Engineer: The target is flavodoxin from Corynebacterium: MKALILHESYFGNTKTVAESIAAGISDRGVTTLVTPIADAPDELPEDLDILILGAPTHDRKLPSAASRDKAVAAGGAPTSRGVADWLDQAELPEHLYIAVFDTSTGKNWLSGSAAKRMAKLLGQRKPPLKPILKTFLVSGNEGPLADGELDAARTWGRLLAADARQKHLQNQ

The starting nanobody, numbered sequentially along its chain, is: EVQLVESGGGQVETGGSLRLSCQASGSISSLYAVAWFRQRPGKEREFVATIIIESGSTTYGSSVKGRFTISRDNAKSTVYLQMNSLKPEDTAVYYCYASRNGRQSWGQGTQVTVSS

Folding the sequences together gives this model.
């Protein structure tokens, strides 16, 4: 099985979570690549089994053109595009196992999140896709990650790999 | 799309000063921000300084704060980085960056070398 993790990160927190998720997936013997969204392929490999998308939550949503400018003006790493831009153009196989995550100062159904926005965009596709969602906490927009979040990210990676493998066997 | 051209790089001794220039095509008054980034040998590109064009507000990386000053001249469509008290650790390729409505432009970079 093969996994790809695409991340949008301005201060390194989302990237670090993506790397910990990848370590968890690799703990289950799944080949995993972690790539910044700016370098993501427009067409996914045909043999891809698992796709994971990660982005920071800006103003209860995915980063916008304006919020991206503010992040870079505050010293964040620039990116040529965001996850929303990539999703608008990407072709996604309907059998792909999909998970999404965000990094946020708040979590829960009341705060809004980048993960919820990604899930909505995926659900609006034809055919609709329903990802598994997770939020990882940061102390502020620039970080750091809250204590225990990297361990939680690695655990989540192991769970995603196990779940994807079980669903792959059921579909054979 | 805004075109950016850096100049003013070169070699200087520790403790010396250089002034980098970033000239933009067209007026900079329509840009959101102009910034300087640098890439030190073997390192990822890192933030140096930014200026918000409308407000004139500035932000500096911790390693350069107090030594570097970013400024603008709207009439010349140019942003400057005054680098004082230079250290060998400041040796890098310096890149100008600009954003407008989420569109990003980069210069080609100018080399700064600080000798011991």
């Amino acid at each position: 099985m093969k996994a790809l993790i695409l991340h949008e990160s301005y201060f390194g927190n989302t990237k670090t979570v993506a790397e910990s998720i990848a370590a968890g997936i690799s703990d289950r013997g799944v080949t995993t690549l972690v790539t910044p969204i700016a370098d993501a392929p427009d067409e996914l490999p045909e043999d891809l089994d698992i796709l994971i998308l990660g982005a920071p939550t800006h103003d209860r949503k995915l980063p916008s053109a304006a919020s991206r400018d503010k992040a870079v003006a505050a010293g964040g790493a620039p990116t040529s595009r965001g996850v929303a831009d990539w999703l608008d153009q990407a072709e996604l196989p309907e059998h792909l196992y999909i998970a999404v995550f965000d990094t946020s100062t708040g979590k829960n159904w009341l705060s809004g999140s980048a993960a919820k926005r990604m899930a909505k965009l995926l659900g609006q596709r034809k055919p609709p896709l329903k990802p598994i969602l997770k939020t990882f906490l940061v102390s502020g927009n620039e970080g750091p990650l809250a204590d225990g979040e990297l361990d939680a990210a690695r655990t989540w990676g192991r769970l995603l790999a196990a779940d994807a493998r079980q669903k792959h066997l059921q579909n054979q | 799309e805004v075109q950016l051209v850096e100049s003013g790089g070169g070699q200087v001794e520790t403790g010396g000063s250089l002034r980098l220039s970033c000239q933009a095509s067209g007026s900079i008054s329509s840009l959101y921000a102009v910034a300087w980034f640098r890439q030190r040998p073997g390192k990822e590109r890192e933030f140096v300084a930014t200026i918000i064009i409308e407000s004139g507000s500035t932000t500096y990386g911790s390693s350069v704060k107090g030594r570097f000053t970013i400024s603008r001249d709207n009439a010349k469509s140019t942003v400057y980085l005054q680098m004082n008290s230079l250290k060998p650790e400041d040796t890098a390729v310096y890149y100008c960056y600009a954003s407008r409505n989420g569109r990003q432009s980069w210069g080609q970079g100018t080399q700064v070398t600080v000798s011991s």

Analyst: All structures and binding outcomes here are computed rather than measured.

Engineer: The first variant changes the binder's Ser55 to Asp and Tyr97 to Phe. Ser55, in CDR2, has no steady target contact, while Tyr97, in CDR3, rests against the target's helical Val72. What happens?

Analyst: Predicted affinity falls, and no reliable pose emerges. The pair adds a charge and removes a hydroxyl, and either could be responsible. The start remains the reference, our running best.

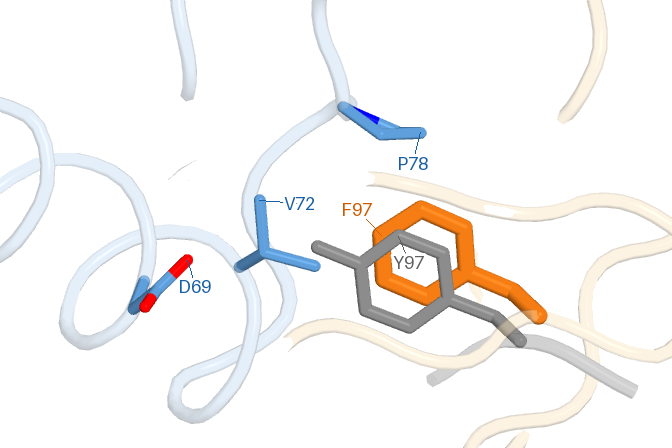
Tyr97 to Phe near target Asp69, Val72 and Pro78, with the old side chain gray, the new one orange and target residues blue. Each close-up shows one of several predicted models, with close polar atoms joined by dashes; the description keeps to bonds found in a majority of the models.

Engineer: What about Ser55 to Asp alone?

Analyst: It is predicted to impair binding, with no dependable pose. Since the serine has no steady partner, the contacts don't explain this.

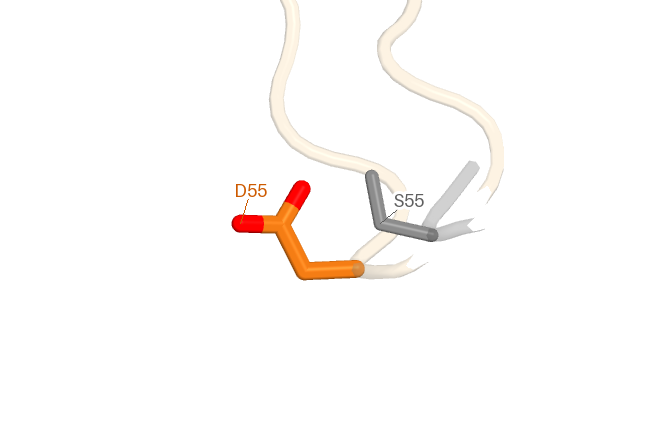
Ser55 to Asp, with no target residue close enough to draw.

Engineer: And Tyr97 to Phe alone, against Val72?

Analyst: Predicted affinity decreases, and the pose is uncertain. The ring survives, so the hydroxyl may matter in this setting, though it has no identified partner.

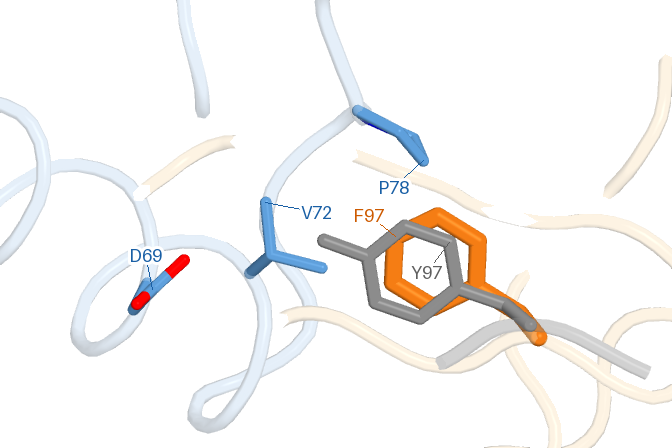
Tyr97 to Phe near target Asp69, Val72 and Pro78.

Engineer: In CDR2, Thr50 packs against the target's Ala73 and Ile52 grazes it. How do Thr50 to Phe and Ile52 to Lys fare?

Analyst: Together they are predicted to diminish binding, and the binder cannot be placed confidently. A bulky ring or a charge may sit poorly against this small nonpolar residue.

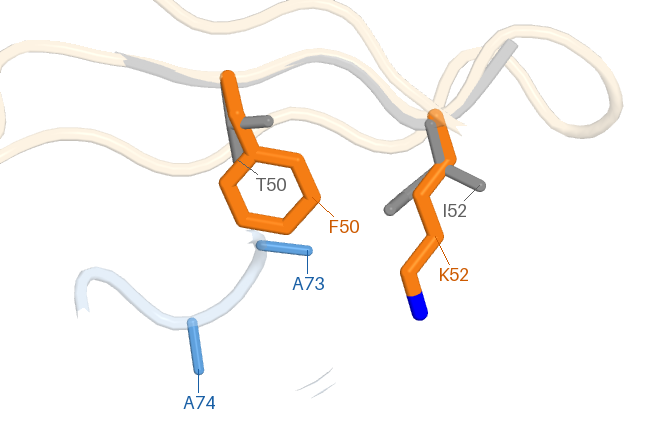
Thr50 to Phe and Ile52 to Lys, overlaid on the earlier pose near target Ala73 and Ala74.

Engineer: Suppose we combine Ala33 to Leu with Tyr97 to Phe. Ala33, in CDR1, only brushes Ala73, and Tyr97 lies on Val72.

Analyst: Predicted affinity rises, and this becomes the reference. Leu33 packs against Val72 and Ala73, and Phe97 against Val72 and Pro78. The binder's Ile52 settles onto Ala73, Thr59 hydrogen-bonds to that residue's backbone, and Ser99 bonds to Asp69, although Tyr32 loses the target's Lys70. Since Phe97 alone was unfavorable, leucine makes the difference, probably by filling out a hydrophobic cluster. Whether it needs Phe97 is untested.

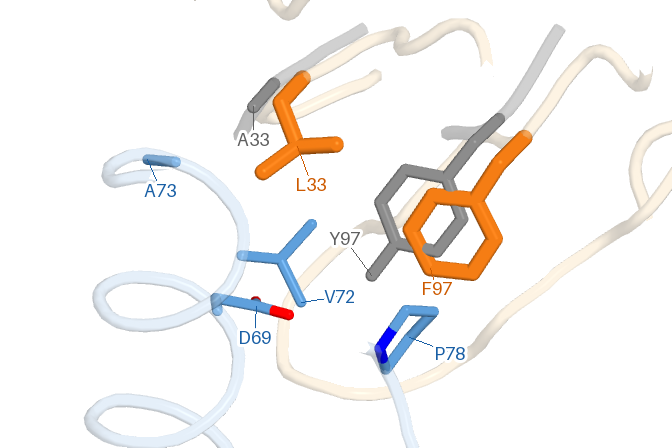
Ala33 to Leu and Tyr97 to Phe near target Asp69, Val72, Ala73 and Pro78.

Engineer: Gly102, in CDR3, hydrogen-bonds through its backbone to the target's Asp69. What does Gly102 to Arg do?

Analyst: It is predicted to impair binding severely. Arginine packs against the target's Ala65 and forms a salt bridge with Asp85, but approaches the like-charged Arg68. The backbone bonds from binder positions 101 and 102 to Asp69 both vanish, which probably outweighs the salt bridge.

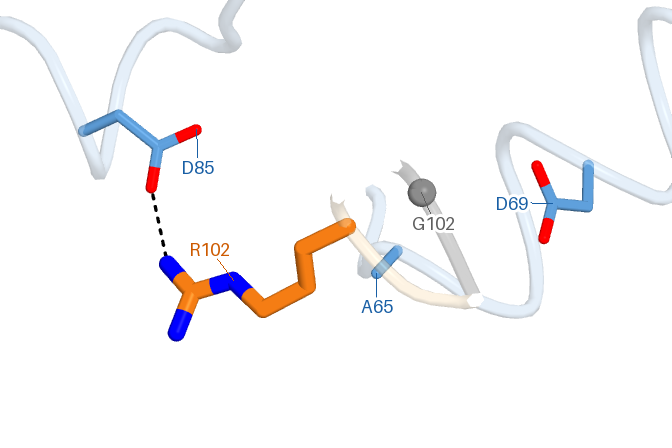
Gly102 to Arg near target Ala65, Asp69 and Asp85.

Engineer: How about Leu33 to Pro with Thr50 to Gln? Both old residues touch Ala73, and the leucine also covers Val72.

Analyst: Predicted affinity falls sharply, with no trustworthy pose. Proline may distort the backbone and give up leucine's packing, while glutamine brings a longer polar group to a nonpolar patch. Their effects can't be separated.

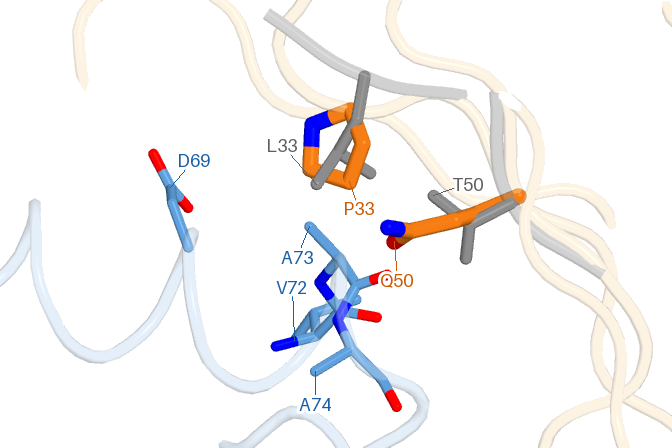
Leu33 to Pro and Thr50 to Gln, overlaid on the earlier pose near target Asp69, Val72, Ala73 and Ala74.

Engineer: Ile52 currently packs against Ala73. What about Ile52 to Val?

Analyst: That is predicted to improve binding, and valine is carried forward. It only skims Ala73, so added contact isn't the explanation. Perhaps the shorter side chain lets its neighbors settle more comfortably.

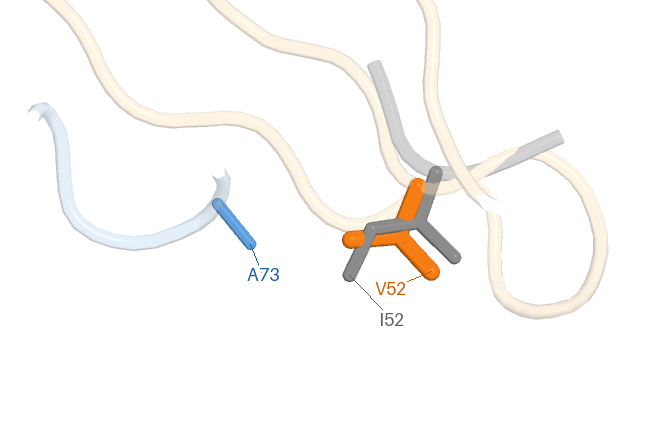
Ile52 to Val beside target Ala73.

Engineer: And Arg100 to Val, where this CDR3 residue just grazes Asp69?

Analyst: Predicted affinity is essentially unchanged, so Arg100 stays. Valine makes the same faint contact, suggesting that the positive charge contributes little despite the nearby acid.

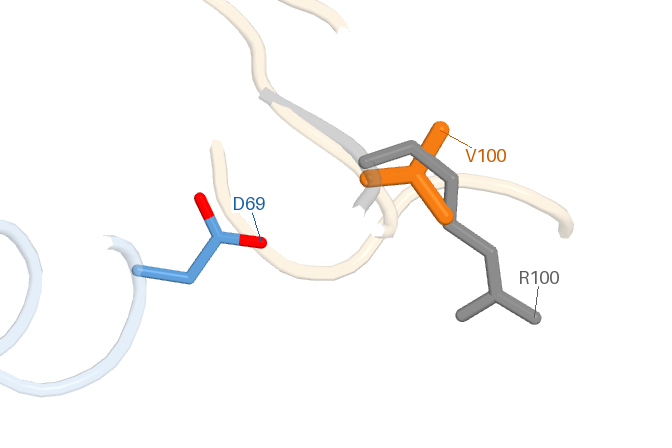
Arg100 to Val beside target Asp69.

Engineer: Also in CDR3, Asn101 bonds through its backbone to Asp69, and Gln104 bonds to the backbone of the target's loop residue Thr79. What of Asn101 to Gln with Gln104 to Arg?

Analyst: Predicted affinity decreases greatly, leaving no convincing pose. Both side chains lengthen, which could upset either hydrogen bond.

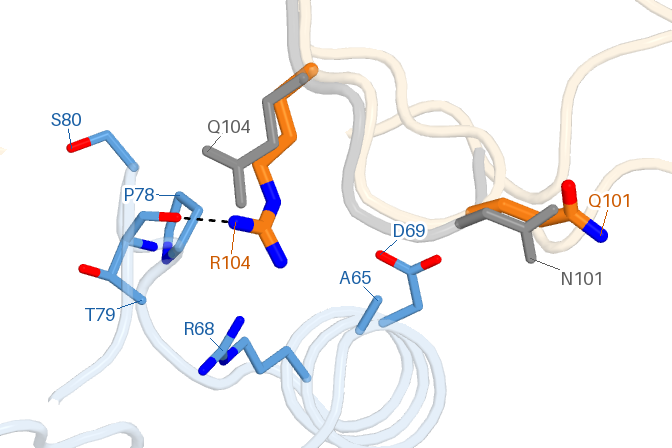
Asn101 to Gln and Gln104 to Arg near target Ala65, Arg68, Asp69 and Thr79.

Engineer: Consider Thr59 to Phe with Gly102 to Phe. Thr59, in CDR2, bonds to Ala73's backbone, and Gly102 to Asp69.

Analyst: The pair is predicted to diminish binding drastically, and the pose is unresolved. Phenylalanine lacks threonine's hydroxyl, and either ring could crowd the helical surface.

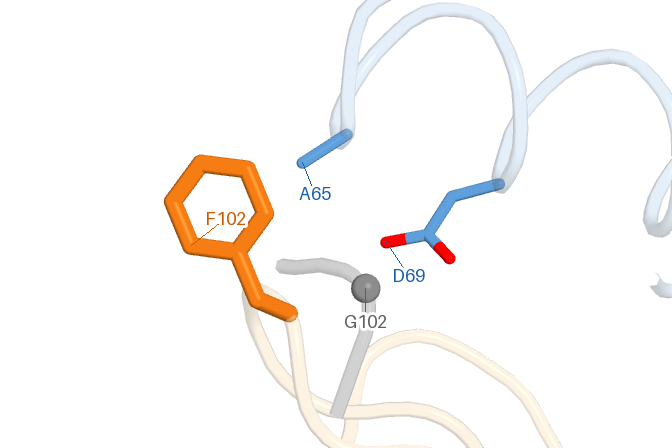
Gly102 to Phe, overlaid on the earlier pose near target Ala65 and Asp69.

Engineer: What about Leu31 to Phe with Gly102 to Ser? Leu31, in CDR1, has no steady contact, and Gly102 has its backbone bond to Asp69.

Analyst: Predicted affinity increases, making this the reference. Phe31 likewise has no steady contact, and Ser102 brushes Ala65 without the old bond. However, the binder's Leu33 gains packing against Asp69, and Asn101 against Ala65. The loops may seat better, but neither change can be credited alone.

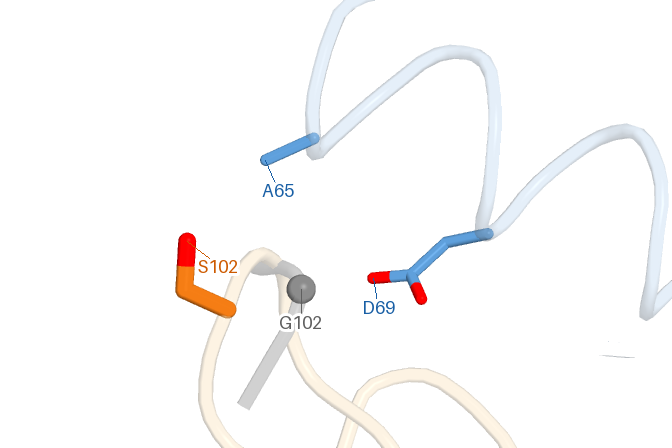
Gly102 to Ser near target Ala65 and Asp69.

Engineer: Asn101 now touches Ala65 as well as bonding to Asp69, and Gln104 still holds Thr79. How do Asn101 to Pro and Gln104 to Pro fare?

Analyst: They are predicted to impair binding heavily, with no credible pose. Proline has neither a backbone NH nor a polar side chain, so both bonds are probably lost, and the loop may be reshaped.

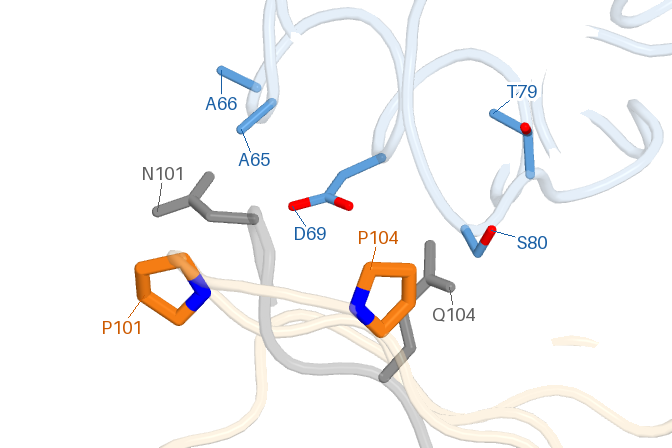
Asn101 to Pro and Gln104 to Pro near target Ala65, Asp69 and Thr79.

Engineer: And Asn101 to Val alone, at that same contact with Ala65 and Asp69?

Analyst: Predicted affinity falls steeply, and no pose is reliable. Valine keeps the backbone NH, so the side chain itself seems to matter. Asparagine may support a turn that a branched, nonpolar residue cannot easily adopt.

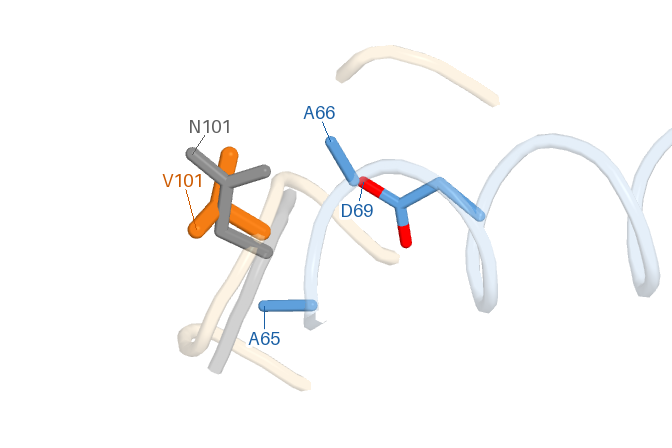
Asn101 to Val near target Ala65, Ala66 and Asp69.

Engineer: In CDR3, Phe97 lies against Val72 and Pro78, and Ser99 bonds to Asp69. What about Phe97 to Asp with Ser99 to His?

Analyst: Predicted affinity decreases drastically, without a secure pose. Aspartate would put a charge in the hydrophobic cluster, and histidine may be too large to reproduce serine's bond.

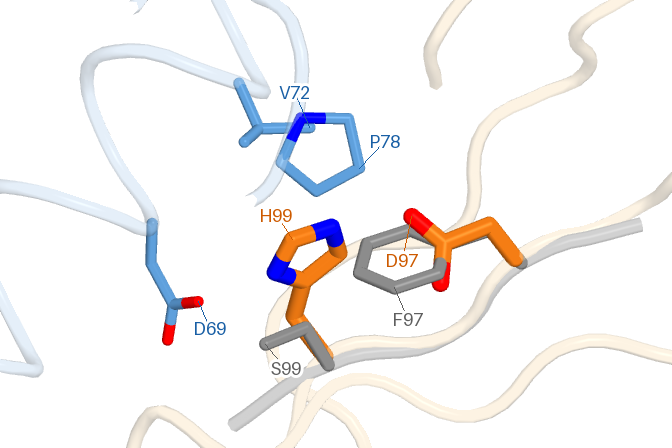
Phe97 to Asp and Ser99 to His, overlaid on the earlier pose near target Asp69, Val72 and Pro78.

Engineer: Thr59 bonds to Ala73's backbone and rests on Ala74. What does Thr59 to Tyr do?

Analyst: It is predicted to diminish binding greatly. Tyrosine packs against Ala74 and Gly75, but the hydrogen bond disappears. Its hydroxyl probably sits too far out to replace threonine's.

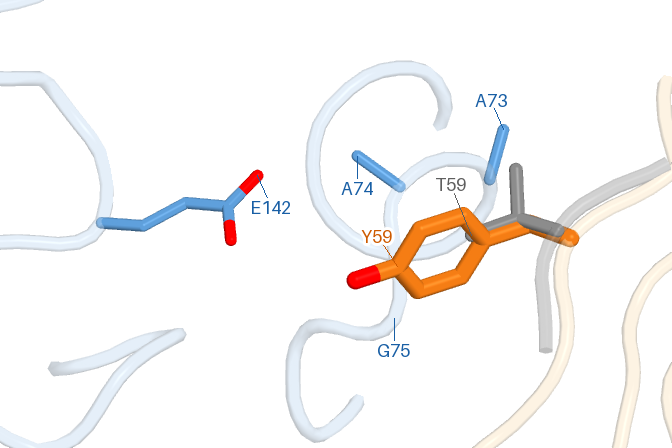
Thr59 to Tyr near target Ala73, Ala74, Gly75 and Glu142.

Engineer: How about Asn101 to Asp with Ser102 to Gly? Both old residues touch Ala65, the serine only lightly, and Asn101 bonds to Asp69.

Analyst: Predicted affinity holds about level, and the reference stays. Asp101 keeps the backbone bond despite its like charge near Asp69, though it loses the Ala65 packing. Gly102 skims both target residues. Aspartate's resemblance to asparagine may preserve the turn, although glycine could be compensating.

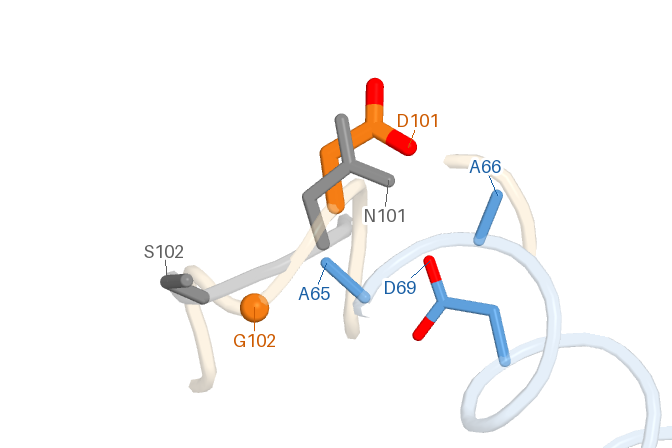
Asn101 to Asp and Ser102 to Gly near target Ala65, Ala66 and Asp69.

Engineer: And Arg100 to Gly with Asn101 to Leu? Arg100 grazes Asp69, while Asn101 holds Ala65 and Asp69.

Analyst: Predicted affinity falls a long way, with no clear pose. Leucine fits the pattern of nonpolar residues faring poorly at 101, but glycine may also loosen the loop.

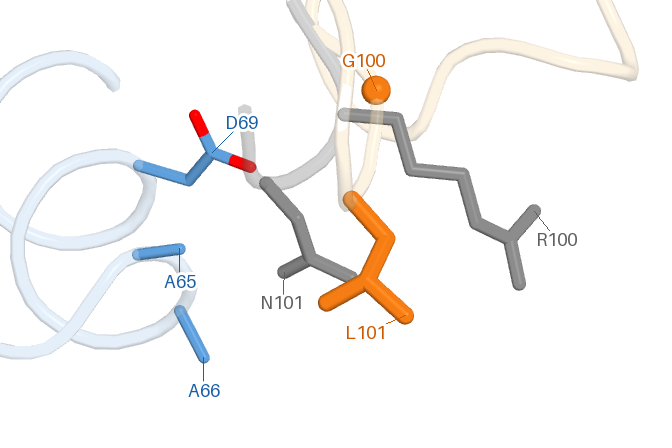
Arg100 to Gly and Asn101 to Leu, overlaid on the earlier pose near target Ala65, Ala66 and Asp69.

Engineer: Which design is best overall?

Analyst: The one carrying Leu31 to Phe, Ala33 to Leu, Ile52 to Val, Tyr97 to Phe and Gly102 to Ser. It is predicted to improve binding greatly over the start, with moderate confidence in the interface. Its sequence is: EVQLVESGGGQVETGGSLRLSCQASGSISSFYLVAWFRQRPGKEREFVATIVIESGSTTYGSSVKGRFTISRDNAKSTVYLQMNSLKPEDTAVYYCFASRNSRQSWGQGTQVTVSS

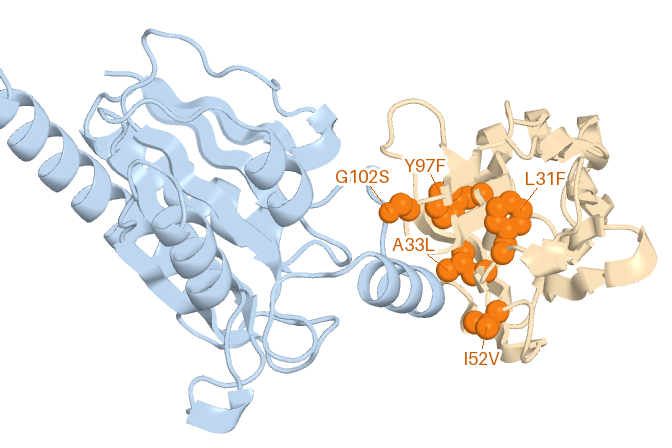
The whole final complex, with the target pale blue, the binder pale orange and side chains that differ from the start as orange spheres.

Engineer: What does this target want from a binder?

Analyst: The predictions favor hydrophobic cover over its Val72, Ala73 and Pro78, supplied by the binder's Leu33 and Phe97 together, with compact residues at 50 and 52. Tyr32 packs against Asp69. In the framework, Phe37 and Trp106 meet Pro78, Phe47 meets Gly75, and Glu44 forms a salt bridge with Lys15, though none of these binder residues was varied.

Around that core, they favor well-placed hydrogen bonds: Thr59 to Ala73's backbone, Gln104 to Thr79's backbone, and Ser99 and the backbone of 101 to Asp69. Position 101 seems to want a short polar side chain like asparagine, and 102 a small one like serine or glycine. They disfavor aromatic rings at 59, bulk at 102, nonpolar residues at 101 and aspartate at 55, and probably also proline at contact positions or charge in the hydrophobic core.